Side-chain replacements in a minibinder against a serine/threonine protein kinase

The starting design was a 74-residue minibinder that laid two helices against a largely helical surface of its target, a protein annotated as a serine/threonine protein kinase, of which the sequence below may be one domain.

Target: MKLSQHFSRQEFACRCGCSQDTVDAELISVLEALHSAFNHQRIIIASGNRCMAHNASTGGVRTSQHLNSKAADIRIDRINPAAVATKLEELYPNQYGIGRYKNWTHIDVRASKARWER

Starting design: AWKKIKIKKQIIKIKKSYIKTKKKYKKTLILIKKNKKGNKKKSKKLKKKYKLLNIIKKANLIAYKILVKQYKAV

Here is the predicted structure of the unmutated complex.
């Protein structure tokens, strides 16, 4: 099945088994939009689906969205994570969870708007 | 079986998102056309919004197509 370069390769391959089969298409849509917005710069999925240990290591209070295939921690090569978050806020000013971290940007497709910085 | 139900729910969600975004996209174009000699700053903001909405609209369509293929494969 043809997706973007970043999302057609292994996004649906099982890493942890339970949530890979139902990867949220809203998340894919958001990542596709971001790819276009940054002029096709490579998006690295640092963390998509997570086991509980990795979720705890992110310092998030409750980022169970990664356990449900609704979240990704991303980087864009040579682009400041803060700039990535700002672009997401421009695209979706009243939607989704957007988290600003030192070395990555968190995006999830939760039902309500959430913004935070760590 | 349970996979099909989950995928169908996501198809409904993304289709709703697409329709909503498309409506905003069309509205923004109308505002751009009405702002013939308006504030240049406002015109730039409207055109930027139009570009961003087009990006989101296309991305929703891609996600919709992916979901339909997954639904048929299950």
């Amino acid at each position: 099945m043809k997706l973007s370069q970043h999302f057609s390769r292994q996004e649906f391959a099982c890493r942890c088994g339970c949530s890979q089969d139902t990867v949220d298409a809203e998340l894919i849509s958001v990542l596709e939009a971001l790819h276009s917005a940054f002029n096709h710069q490579r998006i690295i999925i640092a963390s998509g689906n997570r086991c509980m240990a990795h979720n705890a290591s992110t310092g998030g209070v409750r980022t169970s969205q990664h356990l449900n295939s609704k979240a990704a921690d991303i980087r864009i090569d040579r682009i400041n994570p803060a700039a990535v978050a700002t672009k997401l806020e421009e695209l979706y000013p009243n939607q989704y969870g957007i988290g600003r971290y030192k070395n990555w940007t968190h995006i999830d497709v939760r039902a309500s708007k959430a913004r935070w910085e760590r | 079986a349970w996979k099909k139900i989950k995928i169908k729910k996501q198809i409904i969600k993304i289709k709703k998102s697409y329709i909503k975004t498309k409506k905003k996209y069309k509205k923004t174009l109308i505002l751009i056309k009405k702002n013939k000699k308006g504030n240049k700053k406002k015109s730039k903001k409207l055109k930027k919004k139009y570009k961003l909405l087009n990006i989101i609209k296309k991305a929703n369509l891609i996600a919709y197509k992916i979901l339909v293929k997954q639904y048929k494969a299950v």

All structures and outcomes here were predicted by computation rather than measured, and real binding may differ.

The binder's second helix supplied most of the interface. Its K48 formed a salt bridge with target E90, while L52, I55 and I56 covered target A33, A37, E90, L91 and Y92. Binder A59, N60, I62 and A63 gathered around target S29 and E32, and L67 rested on target A25. From the first helix, Q10 hydrogen-bonded to the backbone of target A25. Each variant was compared with the reference, the best design up to that point.

1. K13G + A59V appeared to leave predicted affinity far lower. Binder K13 had been near the like-charged target K70, and A59 had fitted against target S29, E32 and A33. The variant could not be placed on the target with confidence, so neither the flexibility of glycine nor the bulk of valine could be singled out. Both replacements were discarded.

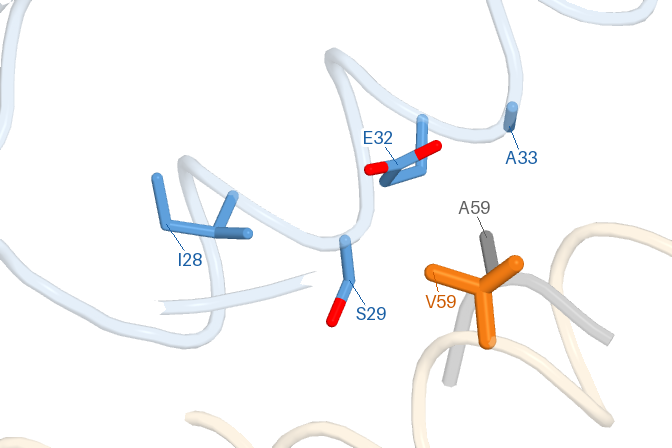
Binder A59→V beside target I28, S29, E32 and A33, with the old side chain gray, the new one orange and target residues blue. In every panel, a dashed line is a polar contact in that particular model; a bond that most other predictions lack is treated as absent in the text.

2. With S17→K, the modelled grip on the target tightened. Serine had made no steady contact, whereas the longer, positively charged lysine formed a salt bridge with target E26 and a hydrogen bond to target Y96. The binder also shifted, bringing I66 onto target A25 and I28 and taking N60 and A63 off target S29, so the gain may not have come from charge pairing alone. This variant became the reference.

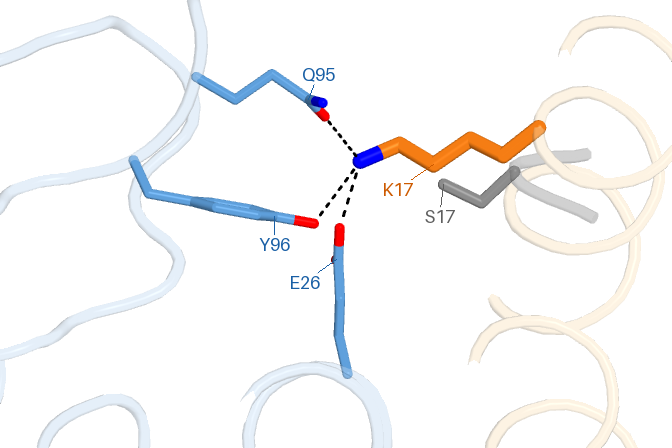
Binder S17→K with target E26, Q95 and Y96.

3. When the binder took on N60→Q + I66→Y, its predicted engagement was enhanced. Isoleucine had touched target L3, A25 and I28; after another shift in pose, tyrosine lay along the target loop from K2 to Q5. Binder Q60 only grazed target S29, making the broad aromatic ring the likelier contributor, although the two replacements were not separated. Both were carried forward.

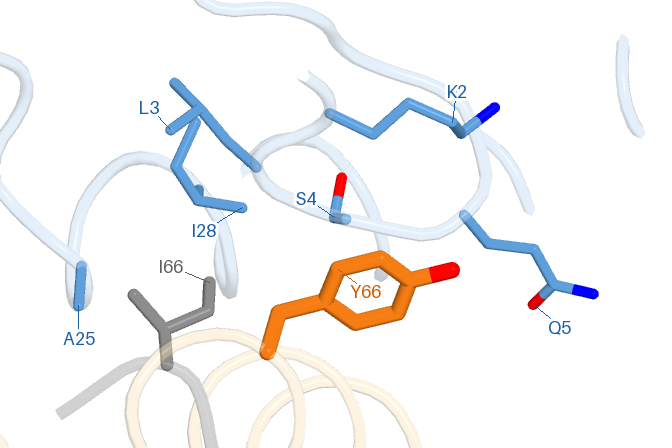
Binder I66→Y with target K2 to Q5, A25 and I28.

4. K48→Y + L52→K + Y66→P + Q70→E left computed affinity lower. Binder position 48 lost its salt bridge with target E90, and proline, which disrupts helices, retained only L3 of the target loop. New links from K52 to the backbone of target E90 and from E70 to target R9 apparently did not compensate. The reference stood.

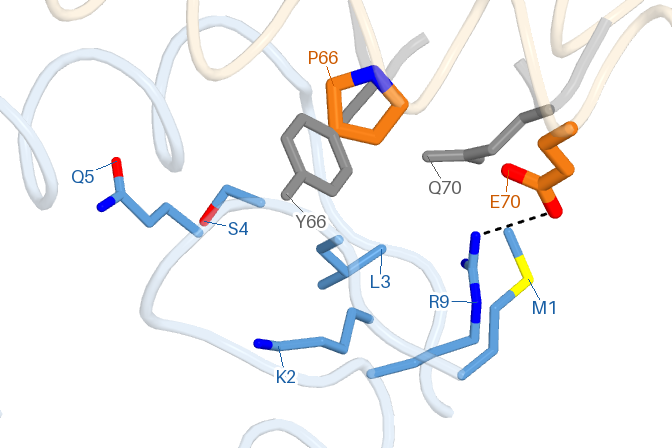
Binder Y66→P + Q70→E with target M1 to Q5 and R9.

5. The predicted grip of the K17→S + L67→M variant neither tightened nor loosened appreciably. Methionine rested on target A25 as leucine had, while serine gave up the salt bridge with target E26. That bridge may have been dispensable in this pose, or offset by new packing, such as binder I14 on target A25. Neither replacement was kept.

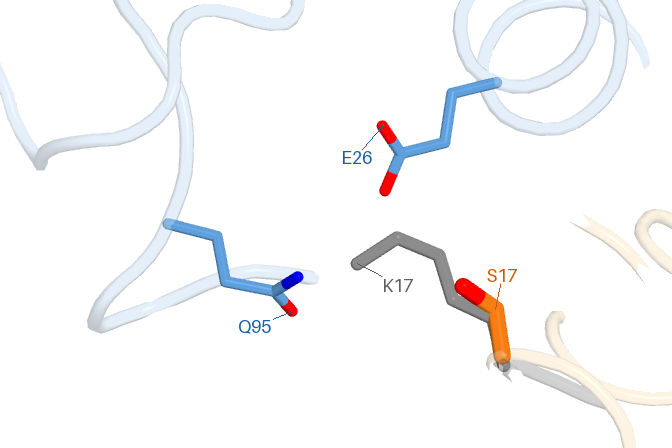
Binder K17→S with target E26 and Q95.

6. With K17→R + I56→P + A63→P + Y66→N, engagement was predicted to be severely impaired. Arginine preserved the bridge with target E26, but P56 lost target L91, and N66 exchanged broad loop packing for a hydrogen bond to the backbone of target L3. Because proline lacks the amide hydrogen needed for helical hydrogen bonding, the two prolines probably also strained the second helix. The variant was set aside.

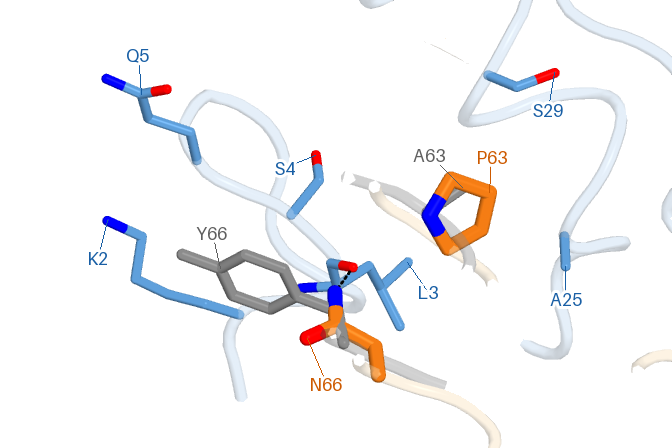
Binder Y66→N + A63→P with target K2 to Q5, A25 and S29.

7. K17→R + A59→P + A63→S + Q70→E lowered the expected affinity. Binder R17 and P59 kept their predecessors' partners and E70 paired with target R9, but S63 merely brushed target S29, against which alanine had packed. A mid-helix proline and a more polar residue at this close approach were both plausible costs. The reference was unchanged.

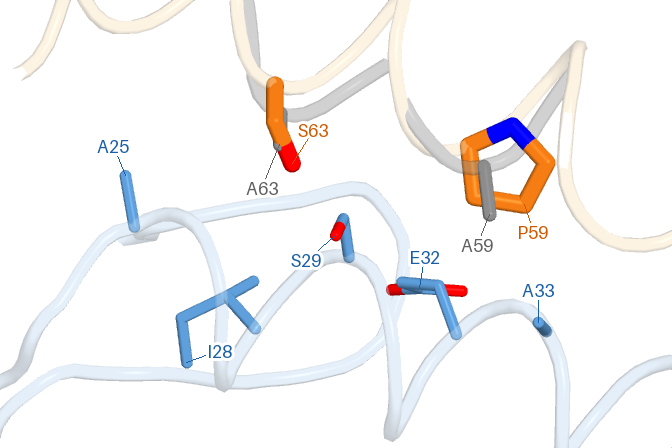
Binder A59→P + A63→S with target A25, I28, S29, E32 and A33.

8. With A59→V alone, the modelled grip loosened greatly. Valine met the same target residues, S29, E32 and A33, but binder I62, A63 and Q70 lost their respective contacts with target S4, S29 and R9. The branched side chain probably wedged the helices apart, which could also account for variant 1. Alanine was retained.

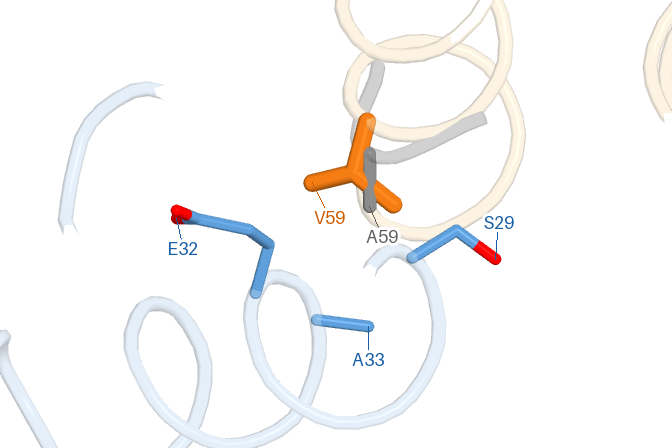
Binder A59→V with target S29, E32 and A33.

9. When the binder took on K47→I + I56→V, predicted engagement was essentially preserved. Position 47 made no steady contact in either form. Valine, one carbon smaller than isoleucine, still reached target L91 and Y92, suggesting that either could cover this hydrophobic patch. The variant was not adopted.

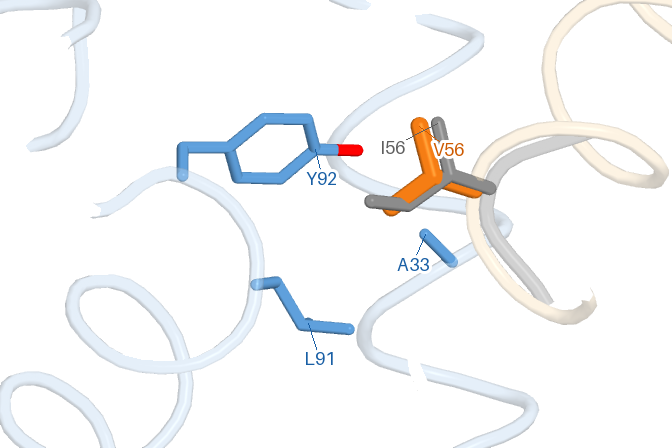
Binder I56→V with target A33, L91 and Y92.

10. Q60→G + L61→K + I62→N + Y66→I left computed affinity far lower. In the target loop, I66 held only L3 and S4, N62 no longer packed on S4, and binder Q70 came away from M1. Contacts at binder positions 60 and 61 were unchanged, so reduced coverage of the loop was a reasonable explanation, though glycine may also have weakened the helix. None was kept.

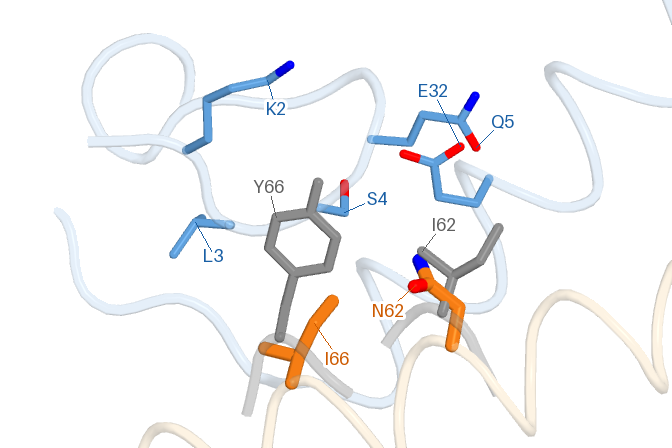
Binder Y66→I + I62→N with target K2 to Q5 and E32.

11. The predicted grip of the K13→R + I14→M + K49→R + I56→V variant tightened. Binder K13 had by now paired with target E26; arginine, with its broad charged group, bridged both D24 and E26 of the target. Methionine packed against target A25 and E26, which isoleucine had only skimmed. Binder R49 scarcely reached the target and V56 kept the existing contacts, so the gain probably arose in the first helix. All four entered the reference.

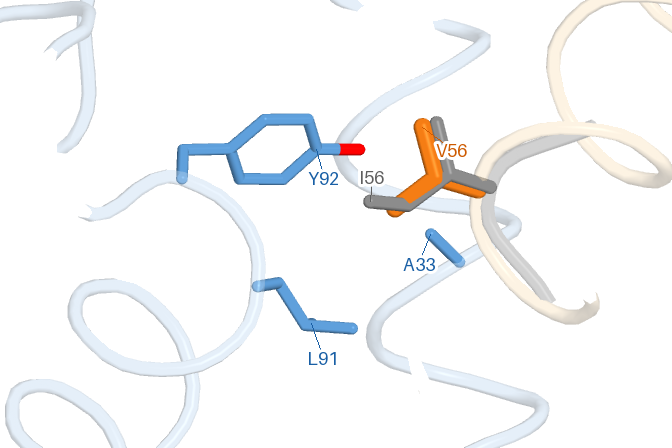
Binder I56→V with target A33, L91 and Y92.

12. With I62→V + Q70→K, modelled engagement was impaired. Binder position 62 moved from target Q5 to E32, position 70 lost target M1, and binder Y66 slipped off target K2 and S4. The pair seemed to weaken the hold on the target loop even with tyrosine present, and was discarded.

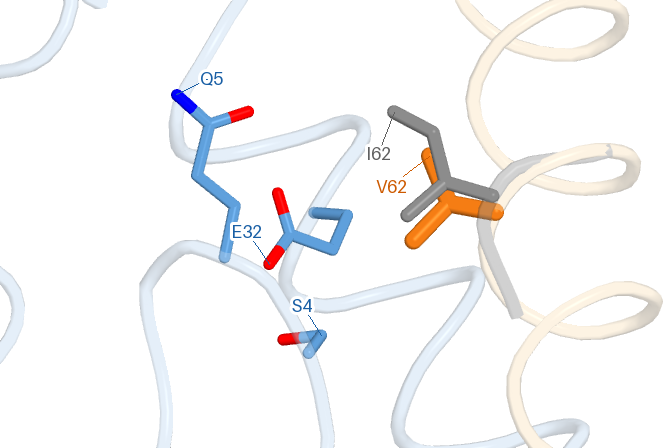
Binder I62→V with target S4, Q5 and E32.

13. I55→L + V56→T appeared to leave predicted affinity about where it was. Leucine lay on target S36 and A37 instead of A33 and L91, while threonine kept target Y92 but lost L91. This region seemed to tolerate some rearrangement among side chains of similar size. The reference stood.

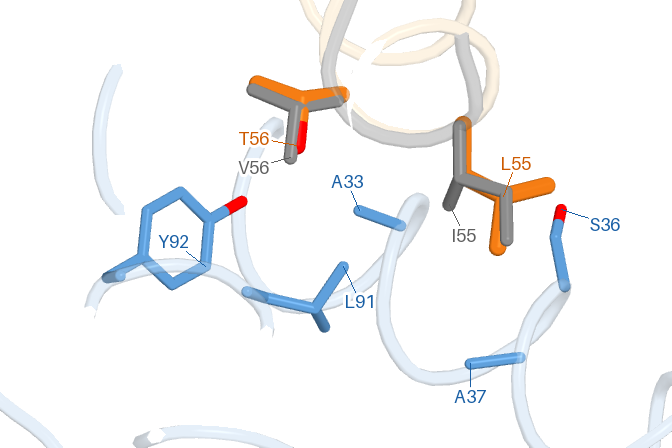
Binder I55→L + V56→T with target A33, S36, A37, L91 and Y92.

14. The computed grip of the M14→I + I19→K + V56→Q + Y66→I variant loosened sharply. Binder I14 made no steady contact, R13 lost its bridge with target D24, and I66 left most of the target loop for target A25 and I28. Binder Q56 added a hydrogen bond to the backbone of target L91, and position 19 stayed out of the interface. The losses on both helices probably contributed, and the variant was dropped.

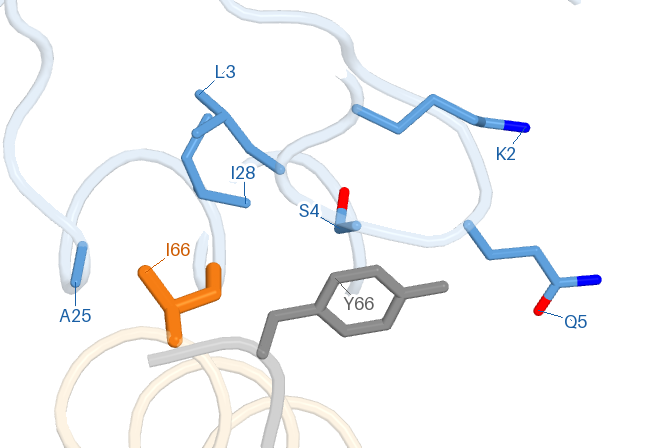
Binder Y66→I with target K2 to Q5, A25 and I28.

15. When the binder took on Y66→L alone, its expected engagement was impaired. Leucine touched only target L3, where tyrosine had spanned K2 to Q5. Binder Q10, R13 and M14 also lost contacts with target D24 or A25, and new backbone hydrogen bonds to target S29 evidently did not make up the difference. Hydrophobicity alone seemed no substitute for the reach and flat face of tyrosine, which was retained.

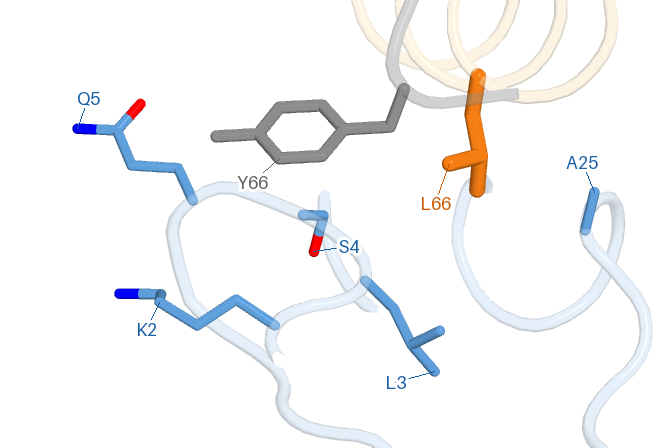
Binder Y66→L with target K2 to Q5 and A25.

16. A1→N + A59→G left predicted affinity higher. Binder position 1 had no steady contact before or after. Glycine only grazed target S29, E32 and A33, and binder I62 moved from target Q5 to E32. The contacts alone did not explain the gain, but relief of crowding at position 59 would agree with the penalty for valine. Both replacements were carried forward.

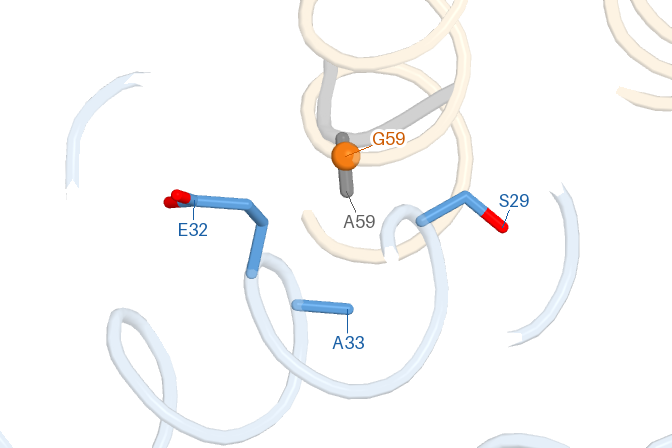
Binder A59→G with target S29, E32 and A33.

17. With I55→W, the modelled grip loosened. Tryptophan kept target A37 and L91 and exchanged A33 for S36. Farther away, binder Q10, R13 and Y66 lost their respective contacts with target A25, D24 and K2, suggesting that the large ring displaced the binder as a whole. Isoleucine was retained.

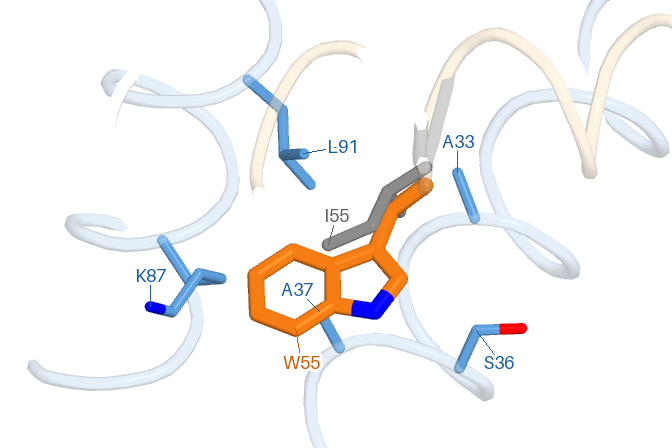
Binder I55→W with target A33, S36, A37, K87 and L91.

The best design was variant 16, which carried A1→N + K13→R + I14→M + S17→K + K49→R + I56→V + A59→G + N60→Q + I66→Y. It was predicted to bind far better than the starting design, and its interface was modelled with confidence.

Final design: NWKKIKIKKQIIRMKKKYIKTKKKYKKTLILIKKNKKGNKKKSKKLKKRYKLLNIVKKGQLIAYKYLVKQYKAV

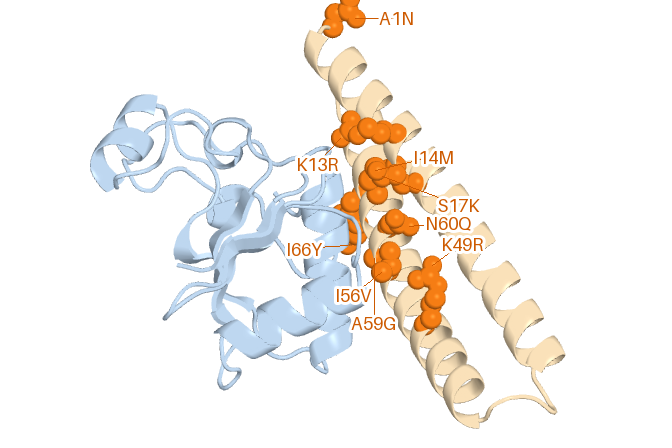
The final complex, with the target pale blue, the binder pale orange and side chains that differ from the start as orange spheres.

Along the binder's second helix, the predictions favored tyrosine at position 66 to cover the target loop from K2 to Q5, flanked by binder I62 and Q70. They favored very small residues facing target S29: glycine, or failing that alanine, at 59, and alanine at 63. Medium-sized aliphatic residues at 52, 55 and 56 suited the target patch of A33, A37, L91 and Y92, with binder K48 pairing with target E90 at its edge.

On the first helix, the favored design set positive side chains at 13 and 17 against the acidic target D24 and E26, with binder M14 and Q10 holding target A25. The preferences for R13, M14 and G59 rested on combined replacements, and the benefit of K17 appeared to depend on context. The predictions argued against added bulk at 59, tryptophan at 55 and smaller side chains at 66, and every variant with a proline in the second helix fared worse, though each carried other replacements too.